# Designing a minibinder for a YbgC/FadM family acyl-CoA thioesterase

The binder covers a surface of this alphaproteobacterial thioesterase where an exposed strand edge runs beside a helix and neighboring loops. The starting design, 86 residues long, lays a short strand along that edge and sets helices against the adjoining surface. All structures and binding effects described here are computed, not measured.

Target sequence: MKTFLYSHLVCYEDTDAGGVVYHSKYLNFAEQARMSFLHENGITCKEMAQSEKPCGFMIKHCEIDFKRPGCLEDELIVETTLLELRGAEFDCLQVVKRGEETLVEMKLQVVCVTPAGRPTRIPENIRTKLAEIS

Starting binder: GLSLSELAASRHRKMRLSAELYQFWRQQQQRRRAMLEYIAELARRAGNGDAPAAEQLRQARRDFRQFERQFDQEFLERLARNNARH

Structure prediction before any mutation:
């Protein structure tokens, strides 16, 4: 089981007037980290959308635990770990850290969908790549 | 006093994000991106000496900050409401 790292420096645009990160911004950081995680493993949204059977990933469910606030100029690391791989979906854990401190923990179910938004099996070439890192 | 974000964080707990709330968040990200693109364009023009753009930039930045605050408040309120049975 491999954990992937994505770095983000908290900027003014991420924070309220008191310098505290908006809760919804953690979804932005998580999305960026997931895109980076997929890209590092040779999985691109463009290739999935342009394949013989077009598809893409969407979030089916997410659990969020806000433990501590992030602040202006914090250096955040988003850790992404693939938990379970199924036919049409996978689960992942994303943890936002400041040093050794866990700020936010997210558990996500990511589902492969057709252009119409219906669940579909993860293409075999992509499934092989995901299986290598689970 | 504490900011709205700090007050919400003091009520920290594990929360489930429904598919509908996640789609609401995604739709607001499109609006956010459009506002940032407009701000970036105004900033470029103001940097080149366009005085009307400099004034528009100040207003666009105020609008963006208000949008971010209002959206985060709405997002947190919906999230808390969906989990109020705990």

Each mutant is built from and compared with the incumbent, the best design so far.

## 1. Position 23

With glutamate in place of the binder's Gln23, predicted affinity is unchanged. Either side chain only grazes target Met58 from the second helix, so the new charge has little to act on. The starting design remains the incumbent.

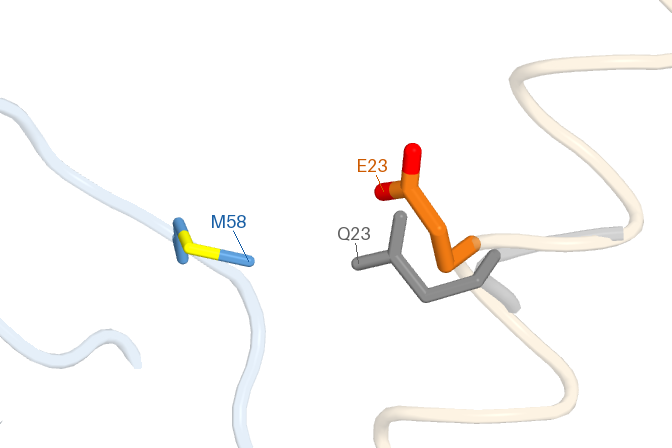
Glutamate in place of Gln23 near target Met58, with the old side chain gray, the new one orange and target residues blue. Dashes in these pictures mark polar contacts in a single prediction; the discussion ignores those that don't recur across predictions.

## 2. Position 12

Asparagine in place of the binder's His12 comes out level in the prediction. The histidine, in the first helix, rests against target Lys67, while asparagine merely brushes Asp65, Phe66 and Lys67. That packing appears dispensable, and the incumbent stays.

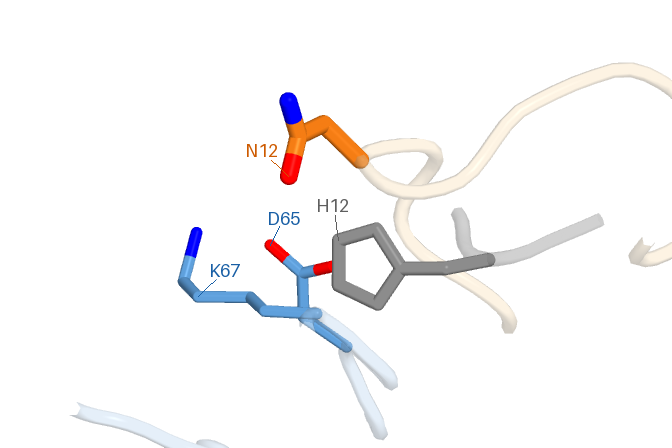
Asparagine in place of His12 near target Asp65 and Lys67, with the old binder laid onto the new pose.

## 3. Positions 16 and 29

Tyrosine in place of the binder's Arg16 and histidine in place of Gln29 leave predicted affinity about the same. On the strand, tyrosine keeps the packing against target Glu63 but cannot form arginine's salt bridge. His29 retains the hydrogen bond to target Asn28 and adds one to Ser24, but the pose shifts and binder Asp72 loses its bonds to Ser24. These changes may cancel; neither substitution is kept.

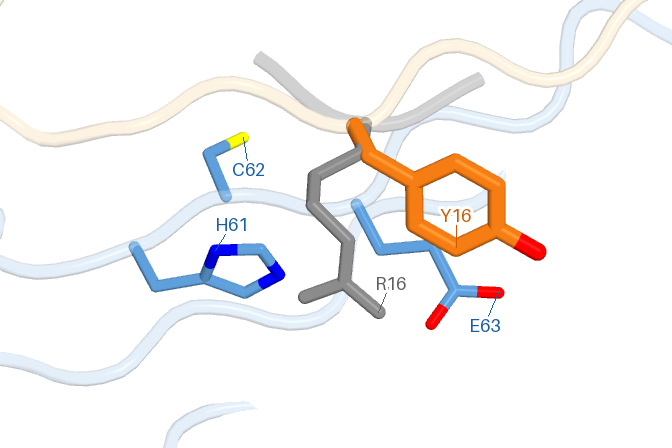
Tyrosine in place of Arg16, with target His61, Cys62 and Glu63.

## 4. Position 22

Predicted affinity falls with asparagine in place of the binder's Tyr22. From the second helix, the tyrosine lies against target Ile59 and hydrogen-bonds to Arg34. Asparagine probably lacks the reach and nonpolar surface to do likewise, though the mutant cannot be placed reliably. Tyrosine stays.

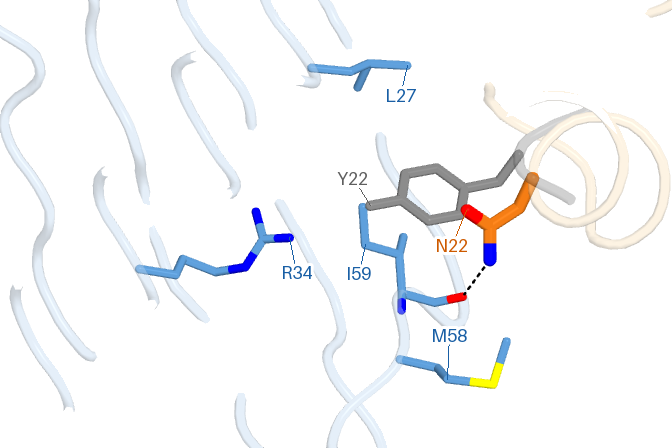
Asparagine in place of Tyr22, with target Leu27, Arg34, Met58 and Ile59.

## 5. Positions 68 and 75

A mutant with methionine in place of the binder's Glu68 and tyrosine in place of Phe75 ties the incumbent in the prediction. Both sit in the third helix. Glu68 touches target Tyr22, whereas this methionine finds no stable partner. The ring at 75 leaves target Ser24 and Leu27 to pack and hydrogen-bond with His23, and binder Leu17 loses its packing. The substitutions' separate effects are unresolved, and neither is retained.

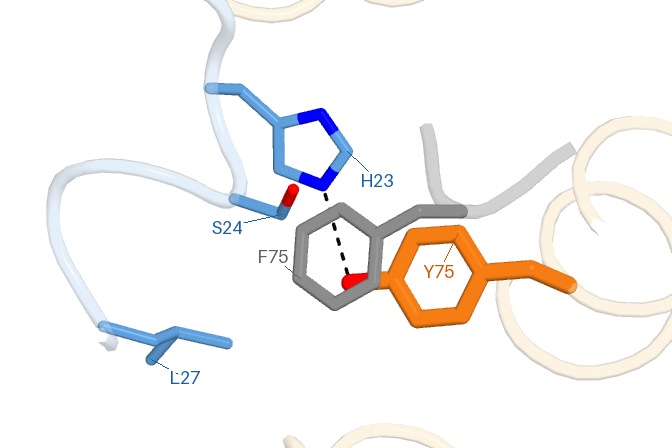
Tyrosine in place of Phe75, with target His23, Ser24 and Leu27.

## 6. Position 72

Methionine in place of the binder's Asp72 brings no predicted gain or loss. This third-helix aspartate hydrogen-bonds to target Ser24 and the backbone of His23 and Ser24, while methionine hardly reaches Ser24. The pose shifts, and new backbone bonds from binder Arg13 and Ala19 to target Phe66 and Lys60 may compensate. The incumbent stands.

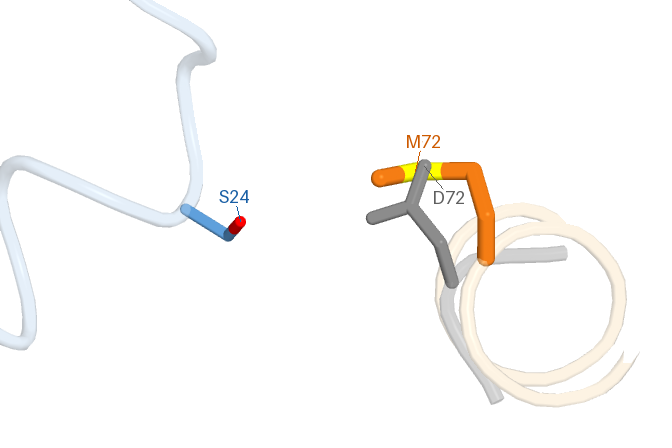
Methionine in place of Asp72 near target Ser24, with the old binder laid onto the new pose.

## 7. Positions 14 and 17

Threonine in place of the binder's Lys14, with tyrosine in place of Leu17, comes out behind in the prediction. Lys14 lies against target Asp65. Leu17, just past the strand, nestles against target Leu27 and Cys62 and pairs with the Cys62 backbone. Tyrosine may be too bulky there, but the pose is uncertain and either substitution could be responsible. Both are dropped.

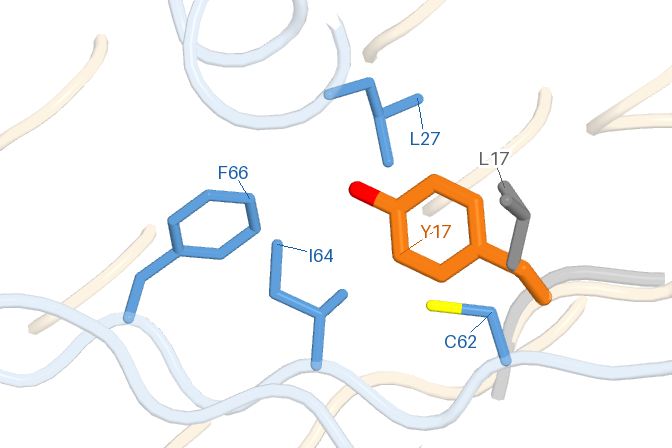
Tyrosine in place of Leu17, with target Leu27, Cys62, Ile64 and Phe66.

## 8. Position 22

Lysine in place of the binder's Tyr22 gives a predicted loss, with no dependable pose. Lysine has length but, like asparagine, lacks a ring, suggesting that target Ile59 favors a broad nonpolar partner. Its charge may also sit badly near target Arg34. Tyrosine is retained.

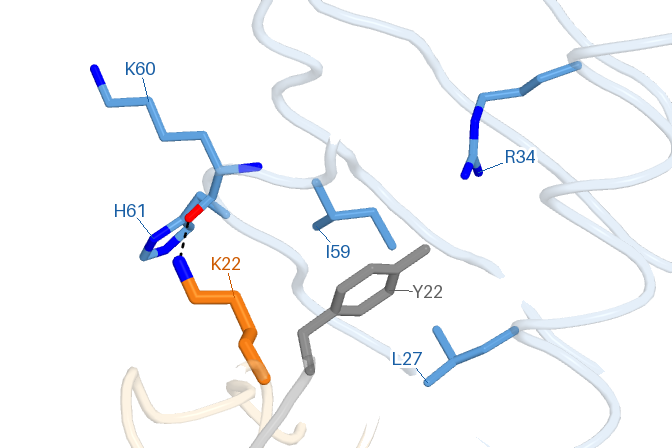
Lysine in place of Tyr22, with target Leu27, Arg34, Ile59, Lys60 and His61.

## 9. Position 6

With tyrosine in place of the binder's Glu6, predicted affinity rises. Neither residue holds a steady contact from the first helix. Binder Arg16 also loses its salt bridge to target Glu63, and binder Tyr22 its bond to Arg34, so the contacts do not explain the gain. This mutant becomes the incumbent.

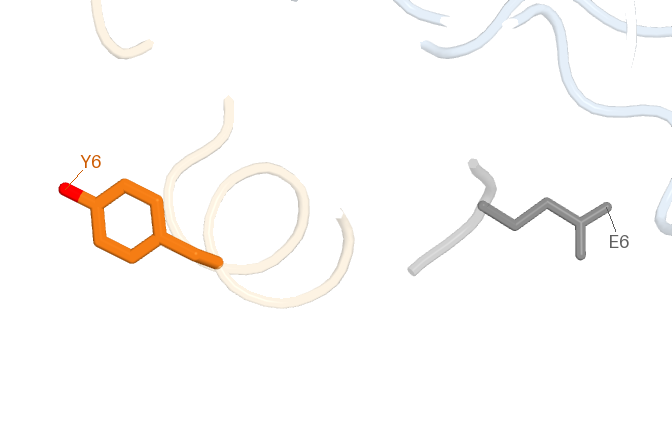
Tyrosine in place of Glu6, with the old binder laid onto the new pose and no target residue close enough to draw.

## 10. Positions 4 and 23

Methionine in place of the binder's Leu4 and histidine in place of Gln23 score below the incumbent in the prediction. Position 4 has no lasting contact either way, and histidine gives up only a faint touch on target Met58. The interface offers no clear cause, and the pair is discarded.

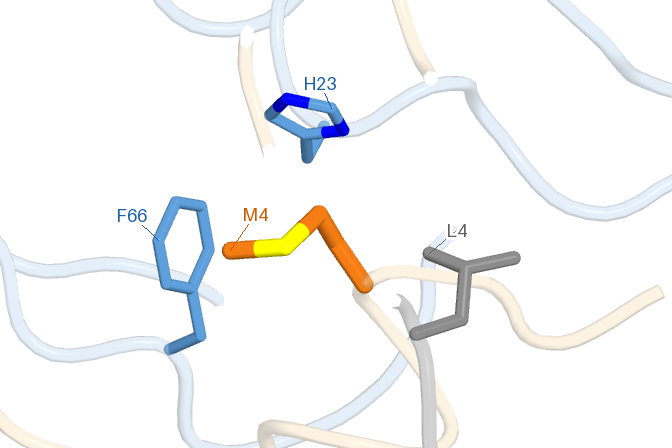
Methionine in place of Leu4 near target His23 and Phe66, with the old binder laid onto the new pose.

## 11. Positions 15 and 64

Leucine in place of the binder's Met15, together with tyrosine in place of Phe64, comes out ahead in the prediction. Leucine preserves the strand's backbone bond to target Ile64 and adds nonpolar packing against Phe66. Position 64, in the third helix, has no consistent contact before or after. The new packing is a plausible cause, but neither substitution is tested alone. Both enter the incumbent.

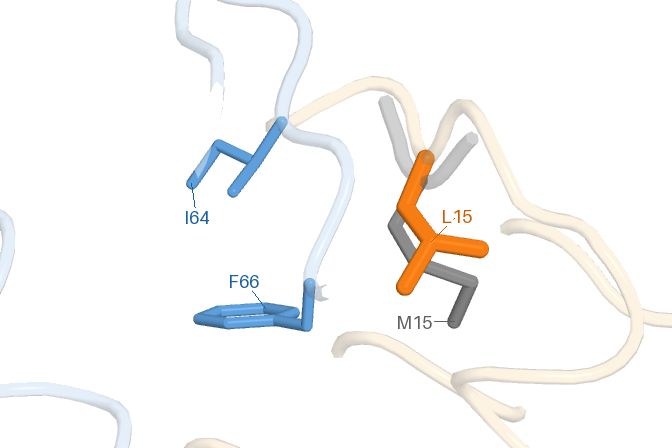
Leucine in place of Met15, with target Ile64 and Phe66.

## 12. Position 25

Predicted affinity is lower with tyrosine in place of the binder's Trp25. From the second helix, tryptophan spans target Leu27, Asn28 and Glu31 and hydrogen-bonds to the Ser24 backbone. Tyrosine bonds to Asn28 instead and loses Ser24 and Glu31, suggesting that the larger indole fits this helix face better. Tryptophan stays.

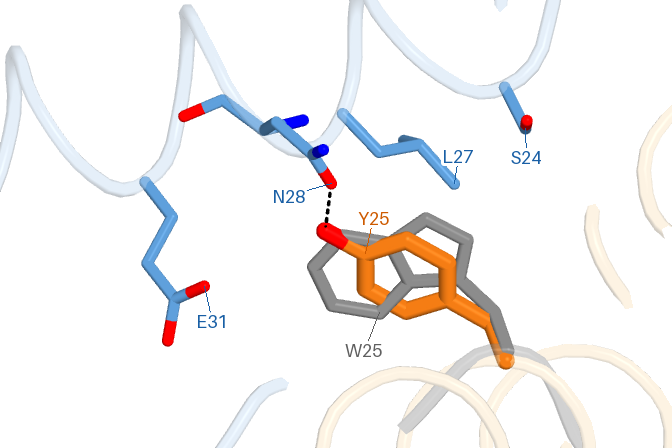
Tyrosine in place of Trp25, with target Ser24, Leu27, Asn28 and Glu31.

## 13. Positions 25 and 75

Tyrosine in place of the binder's Trp25 plus serine in place of Phe75 produces a large predicted loss. Tyr25 now touches only target Leu27, and Ser75 trades Ser24 and Leu27 for a hydrogen bond and packing with His23. The pose shifts, and binder Gln29 loses its bond to target Asn28. The drop exceeds that of Tyr25 alone, implicating the missing phenyl ring. Neither substitution is kept.

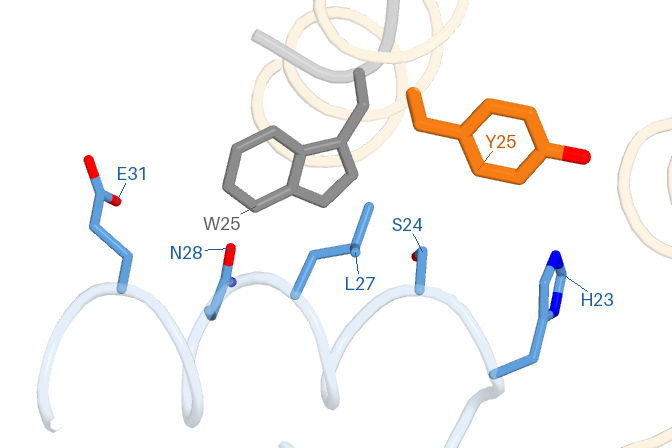
Tyrosine in place of Trp25 in the double mutant, with target His23, Ser24, Leu27, Asn28 and Glu31.

## 14. Position 6

Leucine in place of the binder's Tyr6 leaves predicted affinity essentially steady. Tyrosine skims target His23 and Pro69, while leucine makes no persistent contact. The earlier gain may therefore owe more to replacing glutamate with a less polar residue than to the ring itself. The incumbent keeps Tyr6.

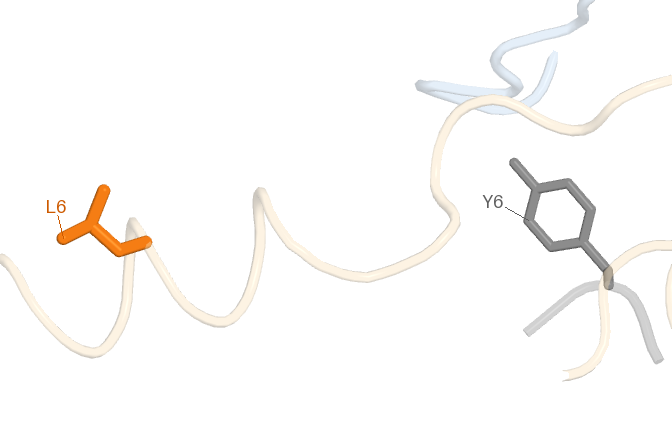
Leucine in place of Tyr6, with the old binder laid onto the new pose and no target residue within drawing range.

## 15. Position 68

Methionine in place of the binder's Glu68, this time alone, gives a large predicted gain. In the incumbent, glutamate touches target Tyr22 and forms a salt bridge with Lys25. Methionine packs against both, probably suiting the ring and the lysine's hydrocarbon stem without the cost of burying a charge. Binder Leu36 and Tyr64 also reach target Glu13, with Tyr64 bonding to its backbone.

This mutant becomes the incumbent. In mutant 5, Tyr75 or the earlier background may have masked the benefit.

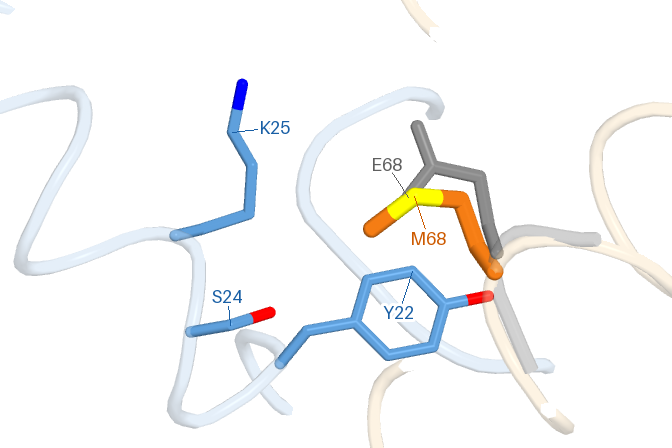
Methionine in place of Glu68, with target Tyr22, Ser24 and Lys25.

## 16. Positions 17 and 75

With isoleucine in place of the binder's Leu17 and leucine in place of Phe75, predicted affinity falls. Isoleucine keeps the contacts with target Leu27 and Cys62 and adds Ile64. Leu75 still meets target Ser24 but no longer reaches Leu27, which may be the cost. The incumbent holds.

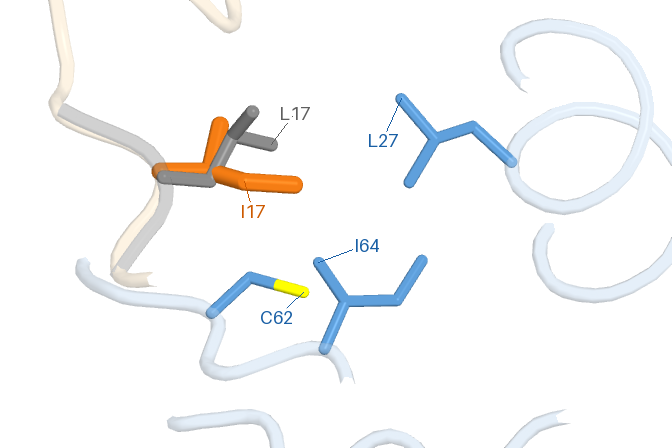
Isoleucine in place of Leu17, with target Leu27, Cys62 and Ile64.

## 17. Position 75

Leucine in place of the binder's Phe75, on its own, comes out far behind in the prediction. Packing on target Leu27 is again lost, and new backbone bonds along the target strand do not make up for it. Leucine's shorter reach is the likely cause, and the milder loss in mutant 16 suggests that Ile17 partly compensates. Phe75 stays.

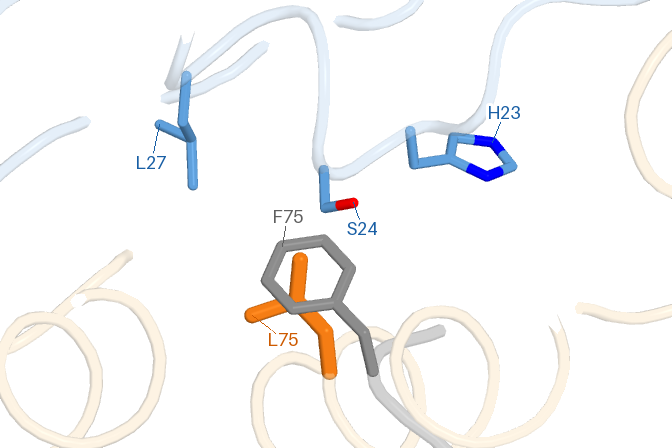
Leucine in place of Phe75, with target His23, Ser24 and Leu27.

## What the target wants

The best design is mutant 15, carrying Tyr6, Leu15, Tyr64 and Met68. Its predicted affinity is far higher than the starting design's, and its interface is modelled with confidence.

Final binder: GLSLSYLAASRHRKLRLSAELYQFWRQQQQRRRAMLEYIAELARRAGNGDAPAAEQLRQARRDYRQFMRQFDQEFLERLARNNARH

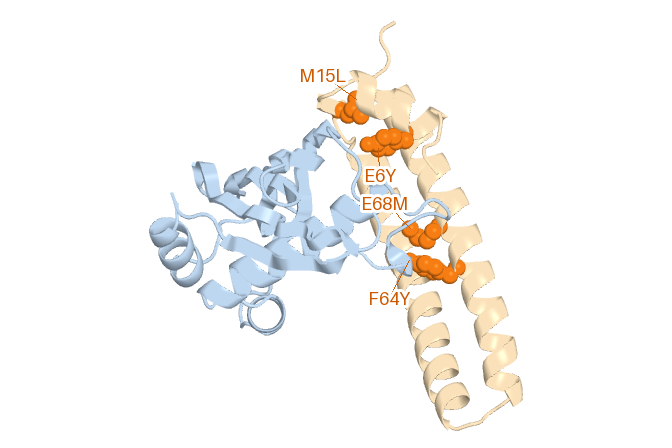
The final complex, with the target pale blue, the binder pale orange and side chains that differ from the start as orange spheres.

The predictions favor backbone pairing with target Cys62 and Ile64, supported by aliphatic side chains at binder positions 15 and 17 that cover target Phe66 and Leu27. They favor large aromatics alongside: binder Tyr22 on target Ile59, Trp25 on Leu27 and Asn28, and Phe75 on Ser24 and Leu27. Methionine at binder position 68, against target Tyr22 and Lys25, gives the largest predicted gain, and tyrosine or leucine is preferred to glutamate at binder position 6.

Polar contacts appear more negotiable. The final binder's Arg26 pairs with target Glu31, Gln29 with Asn28, and Asp72 with His23 and Ser24, yet mutants replacing Gln29 or Asp72 hold level in the prediction.

The predictions disfavor asparagine or lysine at binder position 22, a smaller ring at 25, and leucine or serine at 75. Tyrosine at 17 is also suspect, though it is tested only in a pair.